Side-chain edits in a minibinder against a putative pterin-4-alpha-carbinolamine dehydratase

A surface that mixes exposed aliphatic side chains, charged groups and open backbone asks a binder to cover nonpolar atoms without stranding the polar ones beside them. The site examined here, on a putative pterin-4-alpha-carbinolamine dehydratase from Cyanobacteriota, posed that problem across a helix and its neighboring strands and loops.

Target sequence: MIGVGLGVGLGLNASRAIAVPELLSGDVILARLRDDLPDWRVINGQSLACTYQFDNFVEAIAFVNRLVEPAEAAAHHPDLTINYNRVALLLSTHDAGGLTELDFRVAQAARAATNPDGQPLTCLSNAL

Starting sequence of the 76-residue binder: QRFKKLEPFFDEEDFSPEQREEIRRAMRKLVKRLEKSDADEAKIGLSGGYVAFAYKHSPDTLRFILVYSPGYQEQQ

Computed backbone of the complex, before any changes:
């Protein structure tokens, strides 16, 4: 009995204590893309996508490592595909069925993490 | 004003042929609306809960996005 606890973190009012992400309206999505992520794409209307290219594999991995903290803090993680010096990101809120504030928060953190001391990188045009 | 560059920021491969035709029709309407207006953006509701947006990225470039927004209703 001692040392085994039930993980009852938040009482009965989860909706007030936890920010459950809601689908963003199309107007909010447009504003966020235009203003904050001007080179990111929307896939199937429901996912944010971008591929970044780095100078080499070391820099690509360093970028991925810089994503750990913001993704963990948001409890929201991108799908990542690493091809040598390219990192492709895909963000969606599956439980909401589309895009939420969490997708944009993590995407903006990723954009800033591409070059933390200077200008963020621009997404590849998805060319080969 | 006439736009020289129409930039879709979505992949048509995500959509059926019928959806692609609906999207193309909506894009043509959005171009016409923005060519005749001082507005910087326009939108059209599509089937399946999608909304097509166009906005003026630069003086000669329109960008288009498609978003799933099932609660969309025209407020005007």
């Amino acid at each position: 009995m001692i040392g085994v606890g039930l993980g009852v973190g938040l009482g009965l009012n989860a909706s007030r204590a936890i920010a459950v992400p809601e689908l963003l309206s199309g107007d909010v999505i447009l504003a966020r893309l235009r203003d904050d992520l001007p080179d990111w794409r929307v896939i199937n209307g429901q996912s944010l996508a971008c591929t970044y290219q780095f100078d080499n594999f070391v820099e690509a991995i360093a970028f991925v490592n810089r994503l750990v903290e913001p993704a963990e803090a948001a409890a929201h993680h991108p799908d990542l595909t690493i091809n040598y010096n390219r990192v492709a990101l895909l963000l969606s809120t599956h439980d909401a069925g589309g895009l939420t504030e969490l997708d944009f928060r993590v995407a903006q953190a990723a954009r800033a993490a591409t070059n933390p001391d200077g200008q963020p990188l621009t997404c590849l045009s998805n060319a080969l | 004003q006439r736009f020289k560059k129409l930039e879709p920021f979505f992949d048509e491969e995500d959509f059926s042929p019928e959806q692609r035709e609906e999207i193309r029709r909506a894009m043509r309407k959005l171009v016409k609306r923005l060519e005749k207006s001082d507005a910087d953006e326009a939108k059209i509701g599509l089937s399946g809960g999608y909304v097509a947006f166009a906005y003026k990225h630069s003086p000669d470039t329109l960008r288009f996005i498609l978003v799933y927004s099932p609660g969309y209703q025209e407020q005007q």

All structures and effects on binding below were computed predictions, plausible estimates rather than measurements. Each candidate was made from, and compared with, the best design up to that point, called the parent.

The first candidate combined Phe9Leu and Glu41Thr, and its interface with the target was predicted to bind better. In a binder loop, Phe9 had lain against target Asp39, Trp40 and Arg41. Leu9 kept only the Arg41 packing, along with the main-chain hydrogen bond to target Val42. On the binder's second strand, Thr41 still touched target Leu30 but gave up both a salt bridge to target Arg34 and a close approach to the like charge of target Asp27. Relief of that repulsion may have helped, although neither edit was tested alone. Both were carried forward.

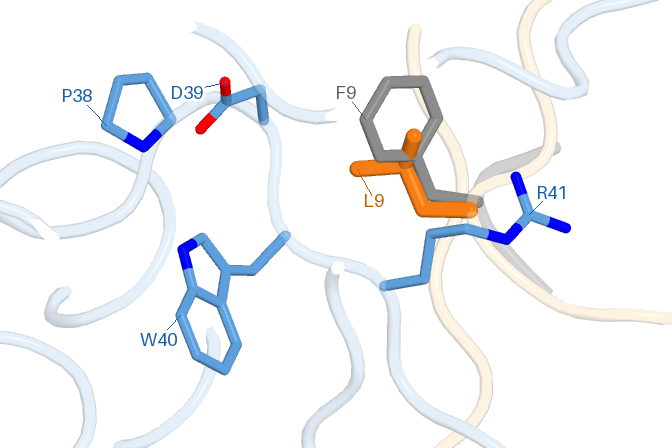
Phe9Leu beside target Pro38, Asp39, Trp40 and Arg41, with the old side chain in gray, the new one in orange and target residues in blue. Dashes in these pictures mark polar contacts in a single prediction; the text goes by what most predictions agree on, which may be fewer bonds.

Ile65Leu, on this prediction, would make binding about the same. Either isomer reached from the binder's fourth strand to Leu30 and Leu33 of the target helix, suggesting that this nonpolar patch tolerated a change in branching. The parent kept Ile65.

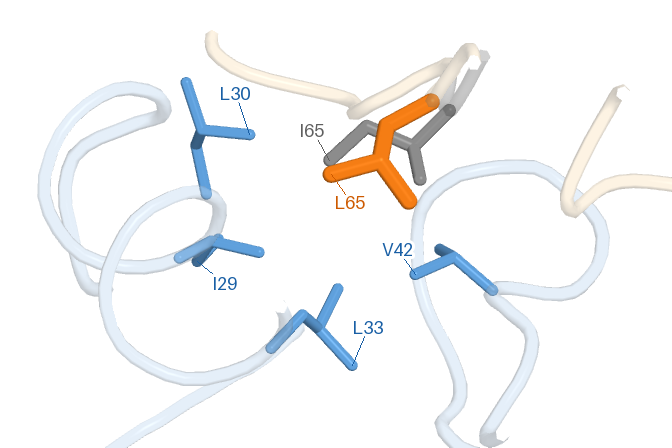
Ile65Leu with target Ile29, Leu30, Leu33 and Val42.

In the Asp40Gln candidate, the binder's modelled hold on the target was essentially unchanged. The loop aspartate had only grazed target Arg34, and glutamine found no lasting partner, so the charge apparently mattered little. The edit was not retained.

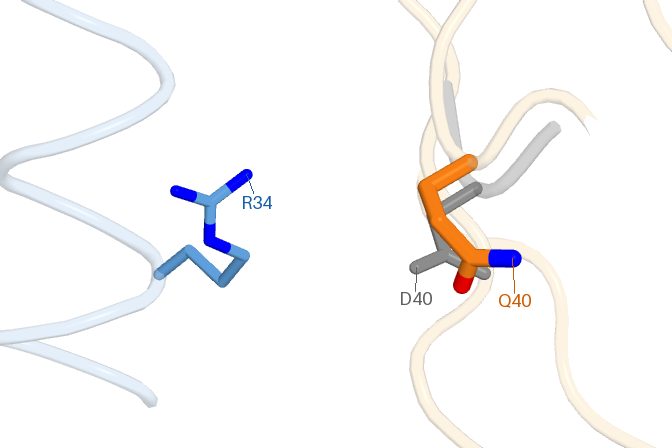
Asp40Gln near target Arg34.

With Arg63Ala, predicted binding went down sharply. Arg63, on the binder's fourth strand, had hydrogen-bonded to the backbone of target Pro38, and with alanine the binder could not be placed reliably on the target. A methyl group has neither the reach nor the hydrogen-bond donors of arginine, so an anchoring contact may have been lost. Arg63 stayed.

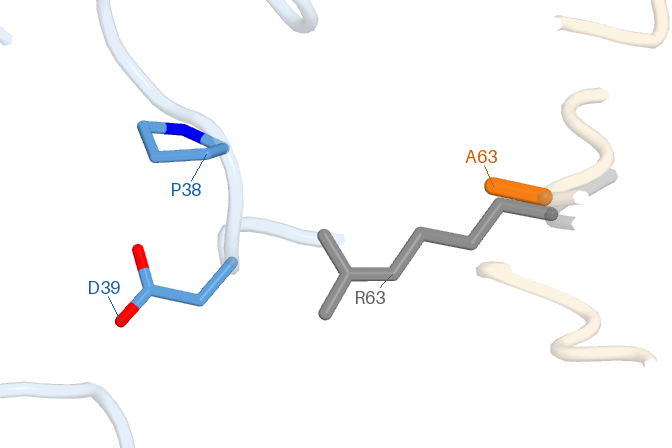
Arg63Ala with target Pro38 and Asp39.

Applied to the parent, Phe10Glu disfavored binding in the model. The backbone of this binder loop residue had hydrogen-bonded to target Arg41, whereas glutamate formed a salt bridge with it. Ion pairs near the surface compete with water, and this one perhaps failed to repay the loss of the earlier bond and the aromatic ring. The parent kept Phe10.

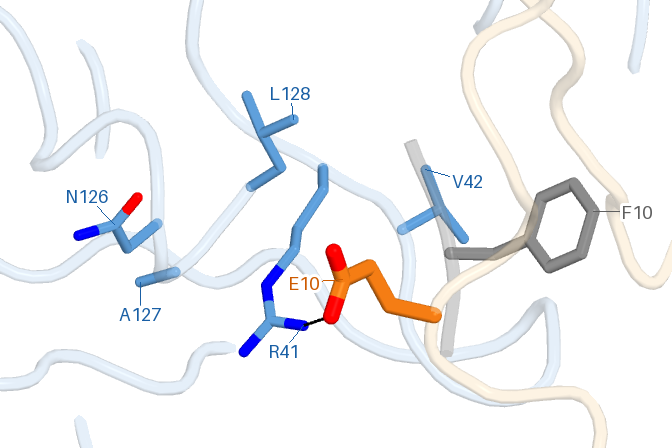
Phe10Glu with target Arg41, Val42, Asn126, Ala127 and Leu128.

The binder was next changed by Tyr55Trp, with no net effect expected on binding. Both rings, projecting from the third strand, rested on target Leu30 and Arg34. The larger indole reached no new partner, which may explain the tie, and tyrosine was retained.

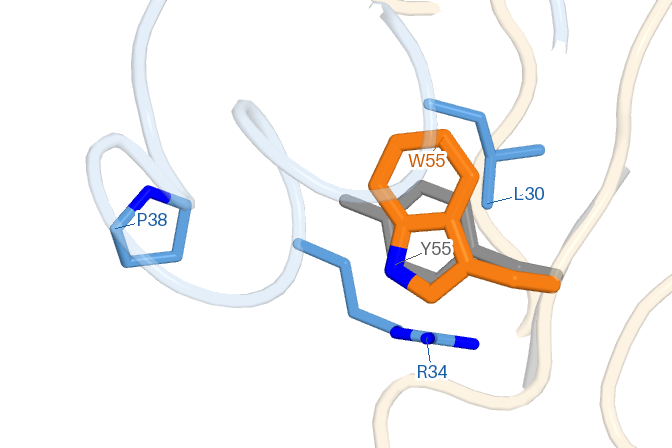
Tyr55Trp with target Leu30, Arg34 and Pro38.

For the Leu9Gln candidate, the interface was predicted to bind far worse. Binder Leu9 had packed against target Arg41 and paired its backbone with target Val42, while glutamine merely brushed those residues and target Trp40. A polar amide is more costly to withdraw from water than a hydrocarbon, which could have loosened the loop's seating. The edit was dropped.

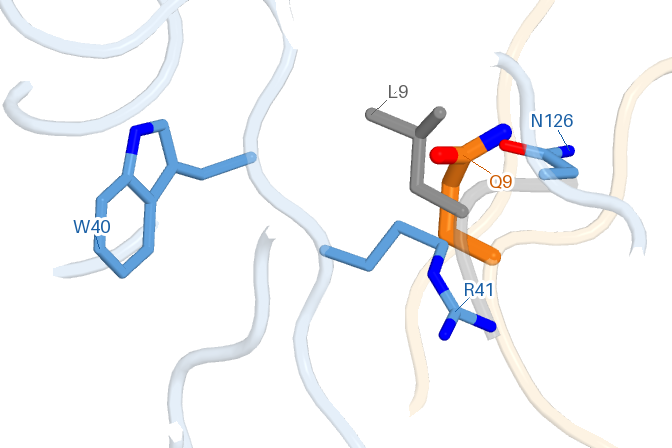
Leu9Gln with target Trp40, Arg41 and Asn126.

Asp40Glu, as computed, would make binding no different. The longer acid lost the binder loop's glancing contact with target Arg34 and made no persistent replacement. Binder Tyr68 gained packing against target Gly45, without evident benefit. Position 40 again appeared peripheral, and the parent stood.

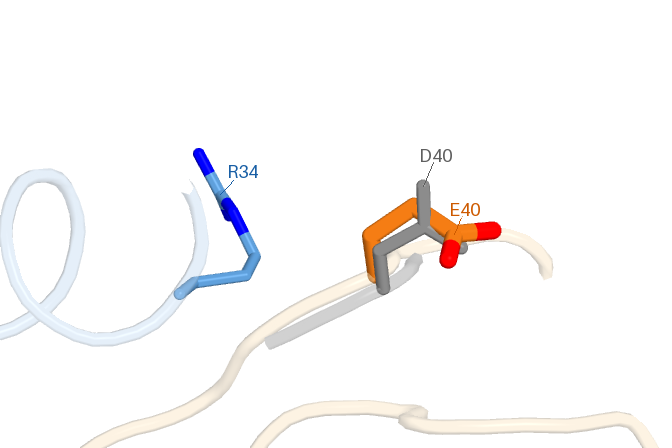
Asp40Glu near target Arg34.

In the Leu9Glu candidate, the binder's predicted hold was weaker. Glutamate still lay against target Arg41 and hydrogen-bonded to the backbone of target Val42, but the bond no longer joined main chain to main chain. No salt bridge formed despite the nearby arginine. As with glutamine, a polar side chain seemed a poor substitute for leucine, which was kept.

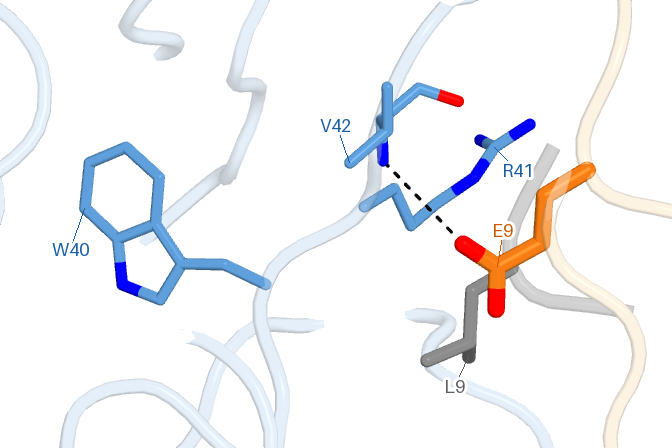
Leu9Glu with target Trp40, Arg41 and Val42.

With Phe53His, computed binding went up. On the binder's third strand, histidine covered the same target residues as phenylalanine, namely Gly26, Asp27 and Leu30, so the contacts alone did not explain the gain. A smaller, polar ring may have suited the neighborhood of the aspartate while still offering a flat face for packing. This candidate became the parent.

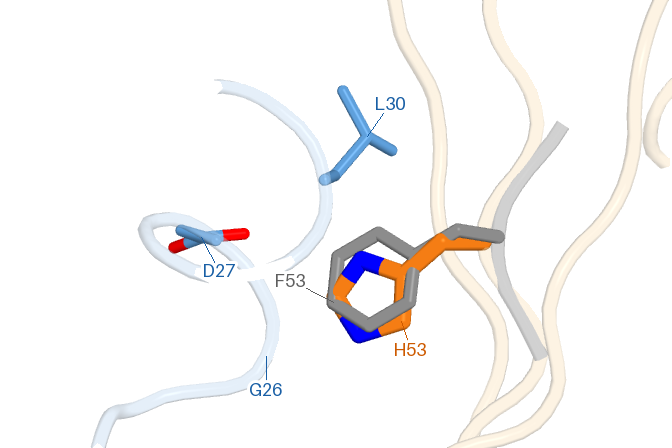
Phe53His with target Gly26, Asp27 and Leu30.

Applied together, Leu9Val and Asp11Tyr were predicted to disfavor binding strongly. In the parent's loop, Leu9 had packed against target Arg41 and bonded to the backbone of target Val42, while Asp11 had formed a salt bridge with the same arginine. The edited binder had no dependable position on the target. The shorter, beta-branched valine, the exchange of a charge for a bulky ring, or both could have been responsible. Neither edit was kept.

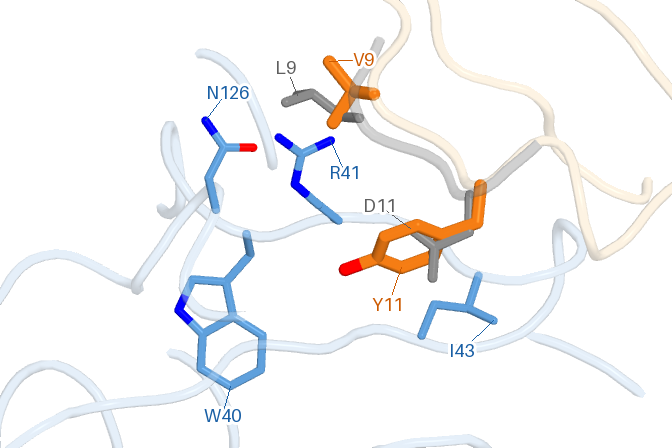
Leu9Val and Asp11Tyr with target Trp40, Arg41, Ile43 and Asn126.

The binder was then changed by Leu66Val, and a predicted enhancement of binding followed. This fourth-strand residue only skimmed target Val42 and Gly45 in either form, but its neighbors' contacts shifted. Binder Val67 exchanged packing on target Gly26 for target Val42. Contacts present at the start but absent from the parent also returned: binder Ser69 bonded to the backbone of target Gly26, and binder Pro70 met target Leu23. Valine favors strand geometry and may have acted indirectly by reseating this segment. The edit was carried forward.

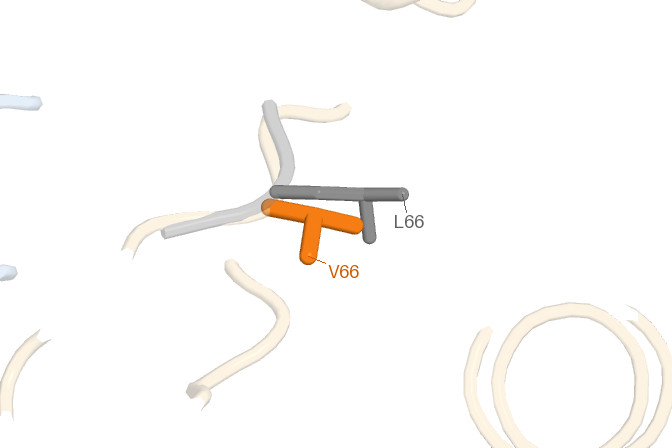
Leu66Val in the binder, with no target residue near enough to be drawn.

For the candidate carrying Val66Thr and Pro70Ile, the modelled interface bound far worse. Binder Thr66 remained at the fringe of target Val42 and Gly45, while Ile70, in the following loop, scarcely reached target Leu23, where proline had packed. Binder Phe15 lost its contact with target Asn44, and binder Ser69 its bond to target Gly26. Removing proline's rigid ring may have freed the loop, but the effect could not be separated from that of adding a hydroxyl to the strand. Both edits were discarded.

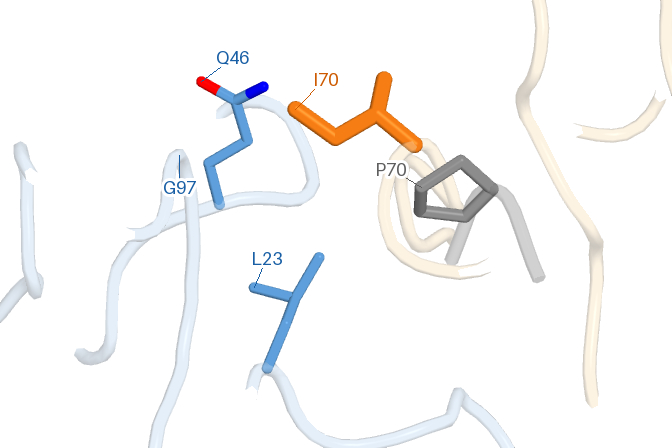
Pro70Ile with target Leu23, Gln46 and Gly97.

On this prediction, Ile65Arg would make binding much weaker. Isoleucine had sat against target Leu30, Leu33 and Val42. Arginine left Leu30 and extended to hydrogen-bond with the target backbone at Leu37, Pro38 and Trp40. Binder Leu9, Thr41 and Tyr55 gained contacts with target Asp39, Arg34 and Pro38, respectively, but binder Lys43 and His53 lost packing on target Asp27, as did binder Phe15 on target Asn44. The added bonds probably could not offset the cost of forcing a long, charged residue into a nonpolar patch. Ile65 stayed.

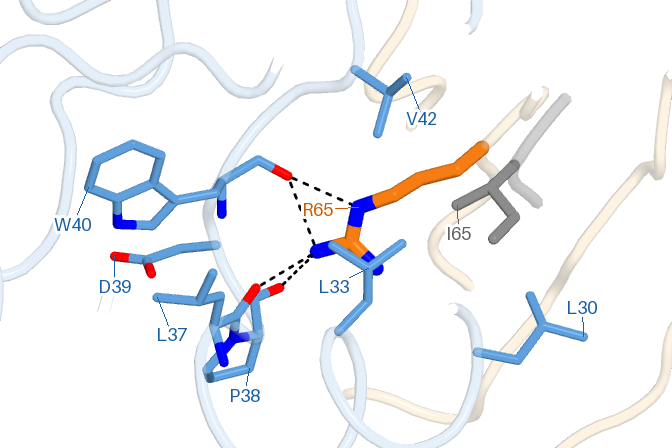
Ile65Arg with target Leu30, Leu33, Leu37, Pro38, Trp40 and Val42.

In the Ser69Asp candidate, the binder's hold was predicted to be stronger. Aspartate preserved this loop position's hydrogen bond to the backbone of target Gly26 and added packing against target Ser25 and Gly26. These residues lay at the start of the target helix, where unpaired backbone amides commonly welcome a carboxylate, a plausible source of the gain. This candidate became the parent.

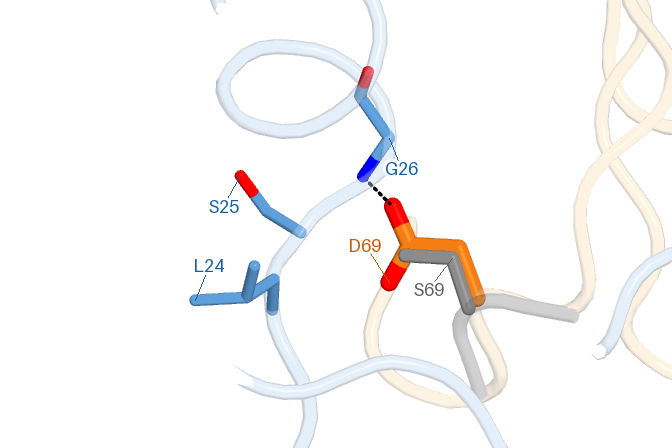
Ser69Asp with target Leu24, Ser25 and Gly26.

With Leu9Trp, expected binding stayed about level. Tryptophan traded the main-chain pairing with target Val42 for packing on target Asp39 and Arg41 and a hydrogen bond to the backbone of target Trp40. Binder Pro8 lost its bond to target Arg41, and binder Phe15 and Ile65 lost packing on target Asn44 and Val42, respectively. Gains and losses apparently balanced, and the parent kept Leu9.

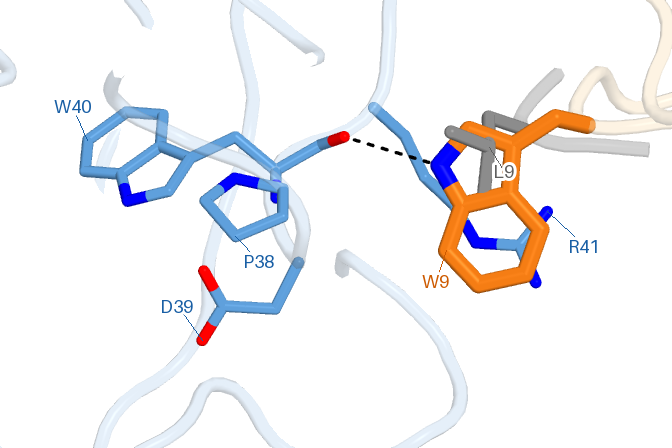
Leu9Trp with target Pro38, Asp39, Trp40 and Arg41.

Applied to the parent, Leu9Glu with Asp69Ala greatly disfavored computed binding. Binder Glu9 lost the main-chain bond and made only faint contact with target Arg41 and Val42. Binder Ala69 still touched target Ser25 but neither packed against nor bonded to target Gly26. Binder Pro8 and Phe15 lost their contacts with target Arg41 and Asn44, while binder Tyr50 swapped packing on target Gly45 for a hydrogen bond to target Gln46. Leu9Glu had been unfavorable alone in an earlier parent, and removing the carboxylate at the helix start probably compounded it, though the shares were not resolved. Neither edit was retained.

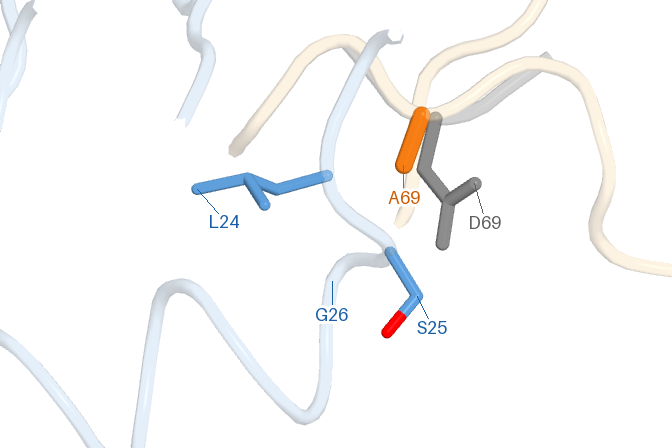
Asp69Ala with target Leu24, Ser25 and Gly26.

The best design of the series carried Phe9Leu, Glu41Thr, Phe53His, Leu66Val and Ser69Asp. It was predicted to bind far better than the starting design, and its interface was modelled with confidence.

Final sequence: QRFKKLEPLFDEEDFSPEQREEIRRAMRKLVKRLEKSDADTAKIGLSGGYVAHAYKHSPDTLRFIVVYDPGYQEQQ

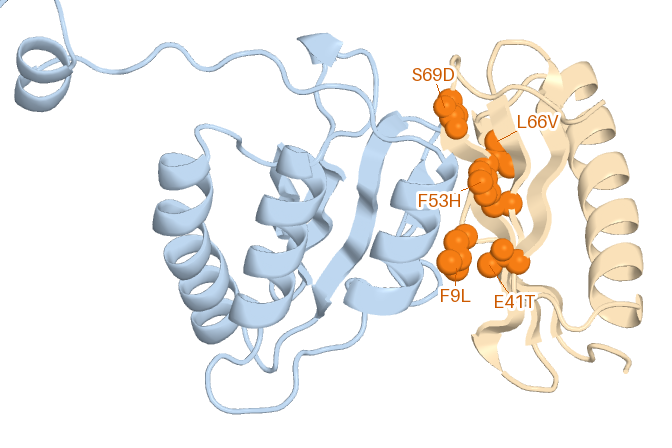
The whole final complex, with the target in pale blue, the binder in pale orange and side chains that differ from the start as orange spheres.

Overall, the predictions favored a binder that laid its strands over the target helix and hydrogen-bonded to the exposed backbone nearby. Binder Ile65 and Val67 covered the nonpolar patch of target Ile29, Leu30, Leu33 and Val42, with leucine an acceptable alternative at position 65. Around them, the models accepted tyrosine or tryptophan at binder position 55 and preferred histidine to phenylalanine at 53, beside target Asp27, which also paired with binder Lys43. Neutral threonine at binder position 41 suited that acidic neighbor, although it was tested only in combination. Toward the start of the target helix, the favored binder had valine at 66, Tyr68 paired with the backbone of target Gly45, aspartate at 69 and proline at 70.

Along target Arg41 to Asn44, the predictions favored a binder loop with a sizeable nonpolar residue at position 9, either leucine or tryptophan, and phenylalanine at 10, with binder Asp14 and Phe15 meeting target Asn44. They argued against glutamine or glutamate at binder position 9, glutamate at 10 and arginine at 65. They also argued against trimming binder Arg63 to alanine, even though it was not among the final contacts. A new salt bridge or extra hydrogen bonds did not by themselves improve predicted binding where a charged residue replaced a nonpolar one.